# A nanobody against a Bacillota VRR-NUC domain-containing protein

The starting design was a nanobody (VHH) that met its target, a VRR-NUC domain-containing protein from Bacillota, with all three CDR loops. Nothing here was measured experimentally; both the structures and the effects on binding are computational predictions.

Target sequence: MGWQSTTKSDPERQVEKYLTDKISNLGGLPWKFTSPGTAGVPDRIIIMNGLICFVELKRPRGGRISDMQQWRIEQLRKQGMKAYVIKNKEEVDYLVEHMMKGNLPE

Starting nanobody: AVQLQASGGGFVQPGGSLRLSCAASGFTLSIYTMGWFRQAPGKEREFVSAISSSGGSTYYADSVKGRFTISRDNSKNTVYLQMNSLRAEDTATYYCAATDGLESLRRFSKNYQYWGQGTQVTVSS

Co-folded model of the target and the binder:
Amino acid sequence: MGWQSTTKSDPERQVEKYLTDKISNLGGLPWKFTSPGTAGVPDRIIIMNGLICFVELKRPRGGRISDMQQWRIEQLRKQGMKAYVIKNKEEVDYLVEHMMKGNLPE
Amino acid sequence: AVQLQASGGGFVQPGGSLRLSCAASGFTLSIYTMGWFRQAPGKEREFVSAISSSGGSTYYADSVKGRFTISRDNSKNTVYLQMNSLRAEDTATYYCAATDGLESLRRFSKNYQYWGQGTQVTVSS
């Protein structure tokens, strides 16, 4: 009958689950990223096939990255790392497709 | 308030050139893909050009390739569109837009979060 779970009404959580399930199913590590004492770090570090990137998750509509989150993404990029804002399942699929081919999006 | 301000439009003869600017206030553009879209009266808004947050990748609609050049200066929080060899068909209101989403979605206006008010470009003999 109904396929939707009432416990999954949060759009950002739905995108995050899609990402973590997909990476885990492919043998990757979609670890939650935290840095005590350092606010605004990206939500996830993705490790797969010798590649590493950072992901900040936002809801598909109306999600806005904070100034601190933007600053952290800039810091990571200045160190040569890939850091992304992911807002929907299409963006997850695009990231995973690149990682499966042994590269990362720009 | 967060705002994108597009400017540099005007009247020009066919074959002429214009340079559009889009400056951001209330946020910084350094992580954003920037896009230009245009809309002529009675037509749907269409993709013109986009540039990645680093400036390393640029994209153009087929109708403007070789004539338009997009660039950005993150230190000035500004993106530019140099339009050369202008044609009557380029007449439109030009809008700049910003997204922090992945570059694969750059041509779709629905994926841009911030929009400028537009600047009019009129190419007429």
């Amino acid at each position: 009958m109904g396929w939707q779970s009432t416990t999954k009404s949060d759009p950002e959580r739905q995108v995050e689950k899609y990402l973590t399930d997909k990476i885990s199913n492919l043998g990757g590590l979609p670890w939650k990223f935290t840095s005590p004492g350092t606010a605004g770090v990206p939500d996830r570090i993705i490790i797969m096939n010798g590649l590493i990137c950072f992901v900040e998750l936002k809801r598909p509509r109306g999600g806005r990255i904070s100034d601190m989150q933007q600053w952290r993404i800039e810091q990571l990029r200045k160190q040569g790392m890939k850091a992304y804002v992911i807002k929907n399942k299409e963006e997850v699929d695009y990231l995973v497709e690149h990682m499966m081919k042994g590269n990362l999006p720009e | 308030a967060v705002q994108l301000q597009a400017s540099g439009g005007g009247f020009v003869q066919p074959g002429g050139s214009l340079r559009l600017s889009c400056a951001a206030s209330g946020f910084t553009l350094s992580i954003y893909t920037m896009g230009w879209f245009r809309q002529a009266p009675g037509k749907e808004r269409e993709f013109v050009s986009a540039i990645s947050s680093s400036g390393g990748s640029t994209y153009y609609a087929d109708s403007v390739k070789g004539r338009f050049t997009i660039s950005r200066d993150n230190s000035k929080n500004t993106v530019y569109l140099q339009m050369n060899s202008l044609r009557a068909e380029d007449t439109a209101t030009y809008y700049c837009a910003a997204t922090d989403g992945l570059e694969s979605l750059r041509r779709f206006s629905k994926n841009y979060q911030y929009w400028g008010q537009g600047t009019q470009v009129t190419v007429s003999s």

Numbering is sequential along each chain, with no antibody scheme. CDR1 lay against the target helix carrying Q70, I73, E74 and R77, while S57 of CDR2 hydrogen-bonded to target E106. In CDR3, D100 formed a salt bridge with target K87, L102 nestled among target Y84, I86, E91 and Y94, and Y114 leaned on target R64. Each trial changed the template, meaning the best nanobody so far, and was compared with it.

## The three loops

Trial 1, Y32N in CDR1, ranked worse. The tyrosine had only grazed target I65 and Q70, yet the variant could not be placed reliably. Such light contacts explain little, though the ring may have supported its own loop.

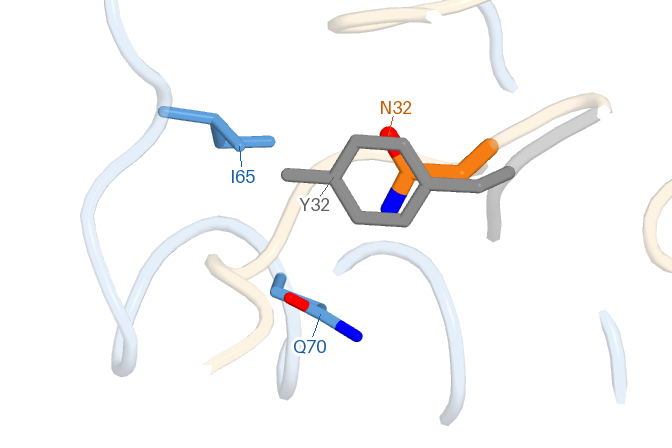
Y32N, laid onto the earlier design's pose, with the old side chain gray, the new one orange, and target I65 and Q70 blue. These views use one predicted model apiece and draw its polar contacts as dashes; the text goes by what most predictions agree on, which may be fewer bonds.

Trial 2 combined S30D, G101R and E103V and was predicted to bind worse. Binder S30 had hydrogen-bonded to target Q70 and E74, G101 had brushed target K87, and E103 had lain near target E106. No dependable pose emerged. The new aspartate and arginine may each have faced a like charge, but neither was tested alone.

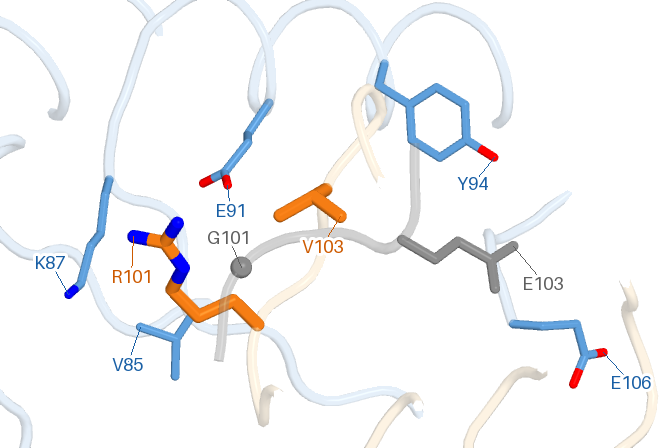
G101R and E103V with target V85, K87, E91, Y94 and E106.

In trial 3, S104R in CDR3 left the ranking about the same. The serine had rested on target Y94, whereas the arginine found no lasting partner, and it was not kept.

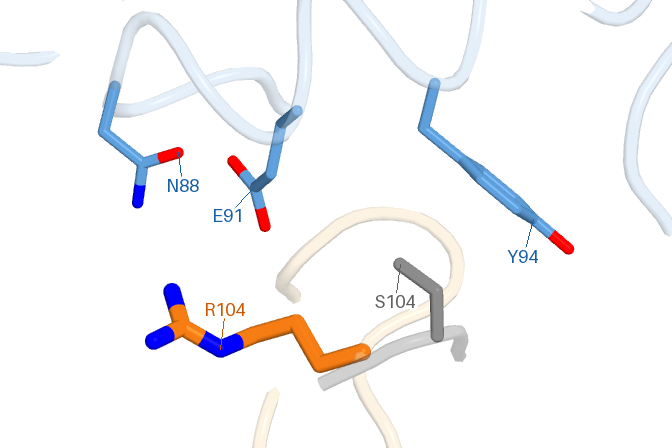
S104R with target N88, E91 and Y94.

S57D in CDR2, trial 4, was a predicted loss. The serine had hydrogen-bonded to target E106. Aspartate normally cannot donate that bond and would repel the glutamate, which may be why the binding mode became uncertain.

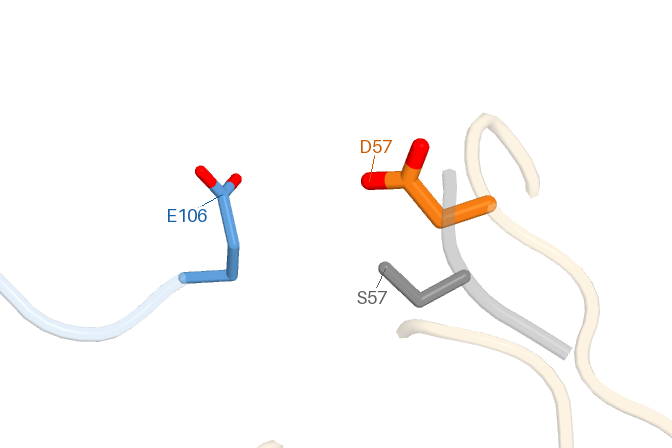
S57D with target E106.

## CDR3 and the target's R64, K87 and E90

Trial 5, L105T, was predicted to bind better and became the template. The leucine had lain against target E90, while the threonine only skimmed target E91. Elsewhere, binder Q113 gained a hydrogen bond to target K87, and binder I31 lost contact with target I73. A small polar residue may suit this acidic helix better than a greasy one.

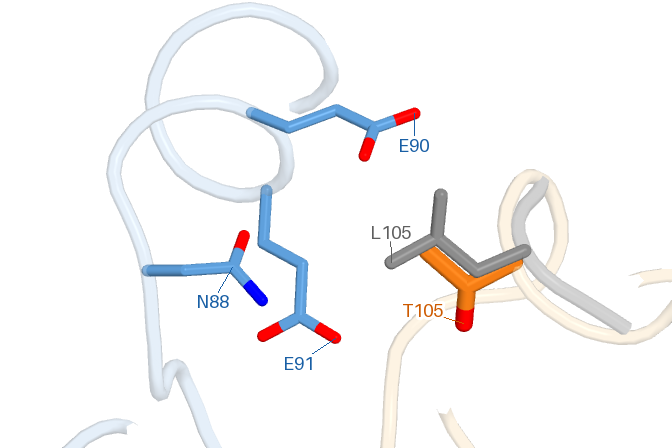
L105T with target N88, E90 and E91.

Trial 6 made S53A, S54D and Y114W together and ranked worse. In CDR2, position 53 stayed in faint contact with target R77, while position 54 lost its slight touch on target E106. In CDR3, tryptophan lay against target R64 without the tyrosine's hydrogen bond. Either that loss or the added negative charge could have mattered.

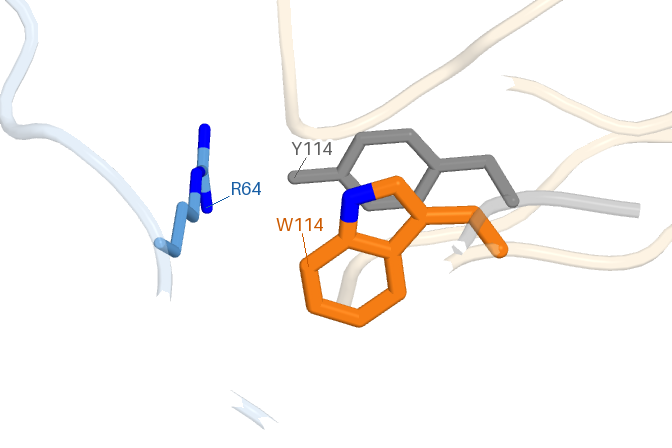
Y114W with target R64.

Q113N, in trial 7, made no appreciable difference to predicted binding and was not retained. The shorter amide still hydrogen-bonded to target K87, suggesting some tolerance of length here.

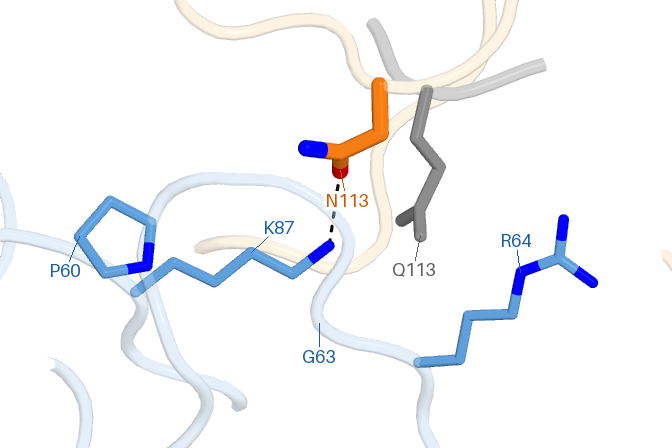
Q113N with target P60, G63, R64 and K87.

## Around the target's strand

Trial 8, with I31Q, S57R and L102M, was predicted to bind far worse. Binder I31 had contacted target I65, Q70 and E74, and binder S57 had bonded to target E106. The leucine had filled a largely hydrophobic site formed by target Y84, I86, E91, Y94, L95 and P105. With all three loops altered and no reliable pose, the loss could not be assigned to one change.

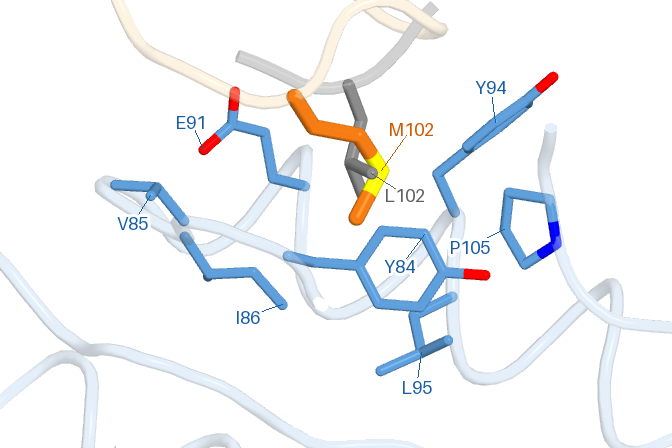
L102M with target Y84, V85, I86, E91, Y94, L95 and P105.

In trial 9, D100L brought a large predicted loss. The aspartate had sat against target V85 on the strand and paired with target K87 just beyond it. Leucine offers that lysine no polar partner, a likely reason the variant had no convincing placement.

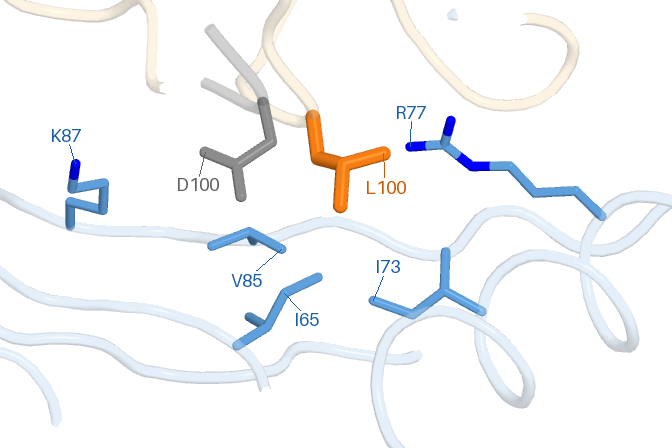
D100L with target I65, I73, R77, V85 and K87.

Trial 10, D100Q, also ranked far worse, again without a trustworthy pose. Glutamine can hydrogen-bond but is neutral and longer than aspartate, so polarity alone seemed insufficient beside target K87.

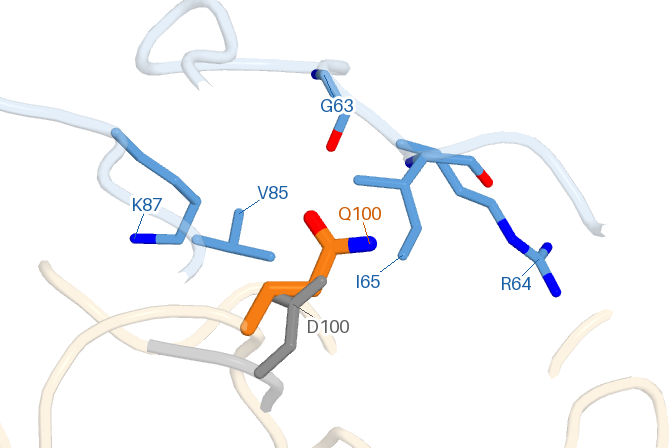
D100Q with target G63, R64, I65, V85 and K87.

## The target's Y94 helix and lysines

S104W, trial 11, was predicted to weaken binding. Tryptophan kept the serine's contact with target Y94 and added one with target E90. The contacts do not explain the loss, but they show that touching more of the target need not improve the ranking.

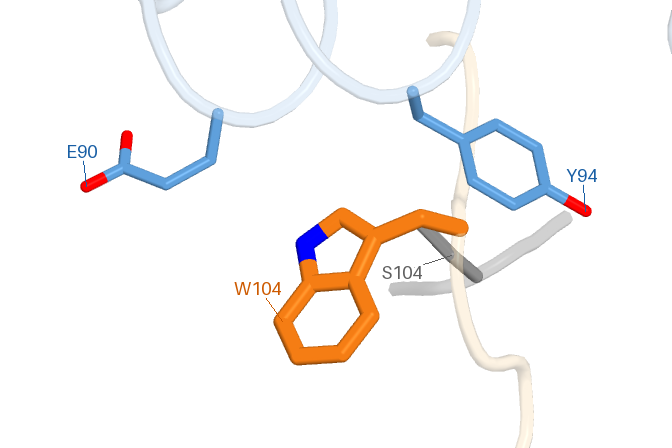
S104W with target E90 and Y94.

Trial 12, Q113D, ranked better and was carried forward. A hydrogen bond to target K87 gave way to salt bridges with target K58 and K87. Binder T99 also bonded to target K87 and binder D100 paired with target K58, although binder I31 lost contact with target I65 and E74. Since the similarly sized asparagine had made no difference, negative charge was the probable benefit.

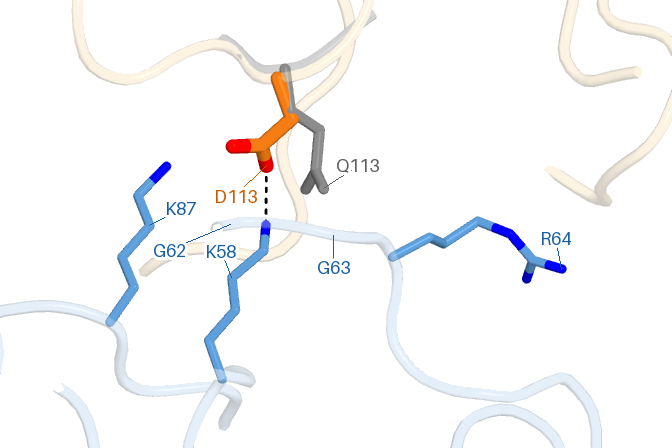
Q113D with target K58, G62, G63, R64 and K87.

Trial 13 joined T28H, E103I and S104R for a large predicted gain, giving a new template. The histidine kept a backbone hydrogen bond to target Q70 but lacked the threonine's side-chain bond. The isoleucine only brushed target E91 and Y94, yet it removed a negative charge from beside target E106. The arginine lay on target Y94, as the serine had, and added a salt bridge to target E97.

Other contacts shifted too. Binder V2 met target R64, binder I31 regained target E74, and binder K110 paired with target E90. Binder L102 stopped packing against target E91, and binder D113 lost its bridge to target K58. A less negative CDR3 plausibly suited this acidic face. Still, S104R alone had made no difference in trial 3, so any benefit from it apparently depended on other changes.

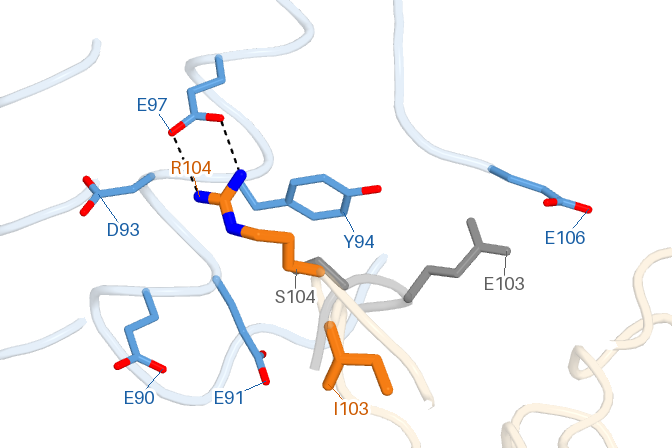
S104R and E103I with target E90, E91, D93, Y94, E97 and E106.

## CDR1 and CDR3 at the target's Q70, R64 and strand

Trial 14 introduced H28N, L102H and Y114D and ranked far worse. Binder H28 had held target Q70 through its backbone, and binder Y114 by now only grazed target G63 and R64. The leucine had occupied the hydrophobic site, with backbone hydrogen bonds to target V85 and E91. Placing polar histidine there is the likeliest cause, but the changes came together and the pose was unresolved.

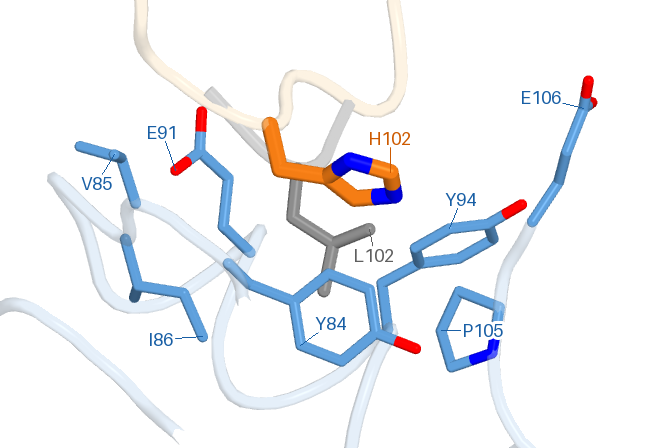
L102H with target Y84, V85, I86, E91, Y94, P105 and E106.

With H28T in trial 15, predicted binding was essentially unchanged, and the template kept histidine. Threonine preserved the backbone bond to target Q70 and restored the side-chain bond. This suggests that the gain in trial 13 came mainly from its CDR3 changes.

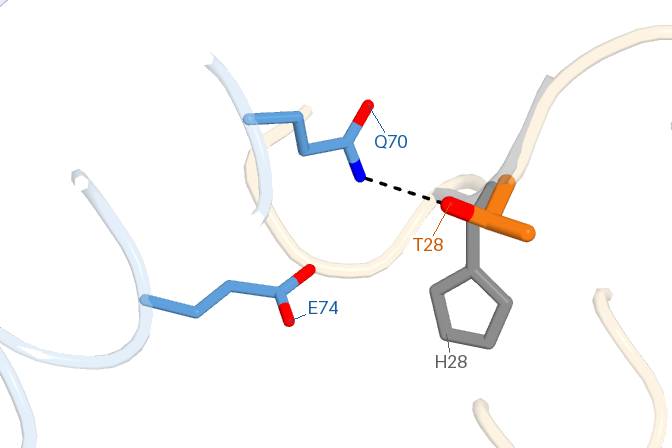
H28T with target Q70 and E74.

Trial 16, Y114Q, ranked about level with the template, so the tyrosine stayed. Its glancing contacts with target G63 and R64 were lost and glutamine made no persistent ones, implying that the ring contributed little in this template.

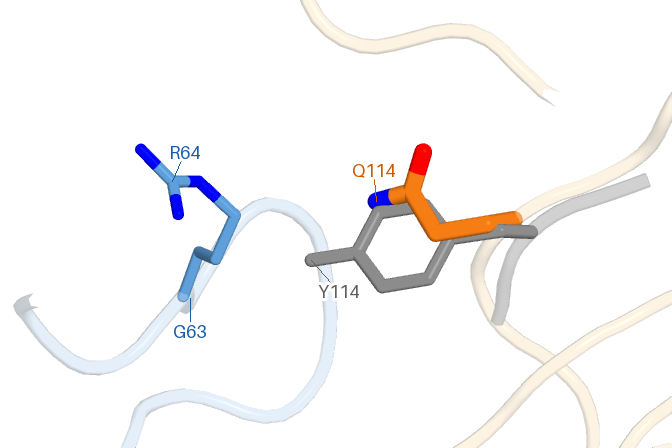
Y114Q with target G63 and R64.

Trial 17 combined Y32F, D100N and G101S and was predicted to bind worse. Phenylalanine skimmed target Q70 as tyrosine had. Asparagine stayed against target V85 but reduced the salt bridge with target K87 to a hydrogen bond. Where glycine had made only light contact, serine pressed on target K87 and bonded to target E91.

Meanwhile, binder L102 lost its backbone bond to target E91, binder V2 left target R64, and binder I31 traded target E74 for I73. A cost from losing the charge at position 100 would fit trials 9 and 10, although it was not isolated here.

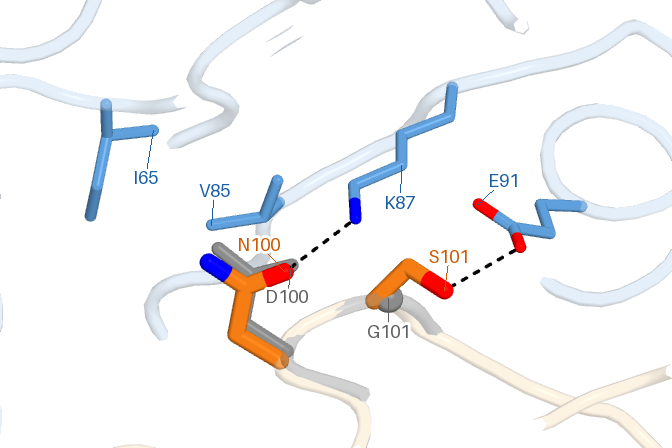
D100N and G101S with target I65, V85, K87 and E91.

## The whole interface

The best design was that of trial 13, carrying T28H, E103I, S104R, L105T and Q113D. It ranked far better than the start, and its interface was predicted with confidence.

Final nanobody: AVQLQASGGGFVQPGGSLRLSCAASGFHLSIYTMGWFRQAPGKEREFVSAISSSGGSTYYADSVKGRFTISRDNSKNTVYLQMNSLRAEDTATYYCAATDGLIRTRRFSKNYDYWGQGTQVTVSS

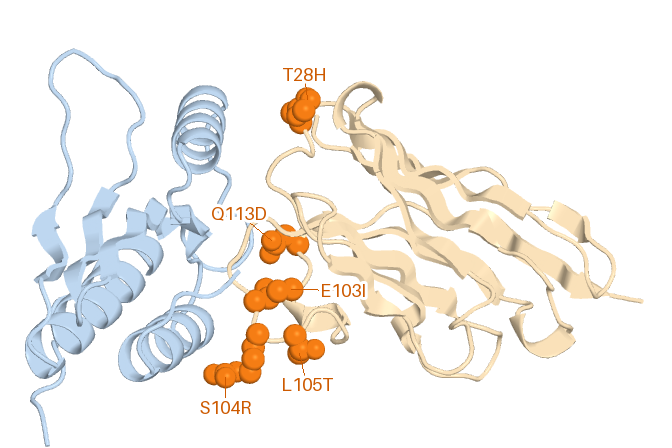
The final complex, with the target pale blue, the binder pale orange and side chains that differ from the start as orange spheres.

The predictions favor a CDR3 that matches the target's charges on either side of a hydrophobic anchor. Binder positions 100 and 113 suit aspartates facing target K87, both supported by single changes. Position 102 appears to suit leucine among target Y84, I86, Y94, L95 and P105, though it was replaced only in combinations. Toward the target's acidic face, the favored binder combination is uncharged I103, small polar T105, and positive R104 and K110, which reach target E97 and E90 respectively.

In the other loops, the favored design keeps serines at 30 and 57 as hydrogen-bond partners for target glutamates, and isoleucine at 31 against the target's Q70 helix. Binder positions 28 and 114 allow some variation. The predictions argue against acidic side chains near target E106, neutral replacements for binder D100, asparagine at 32 and bulky tryptophan at 104.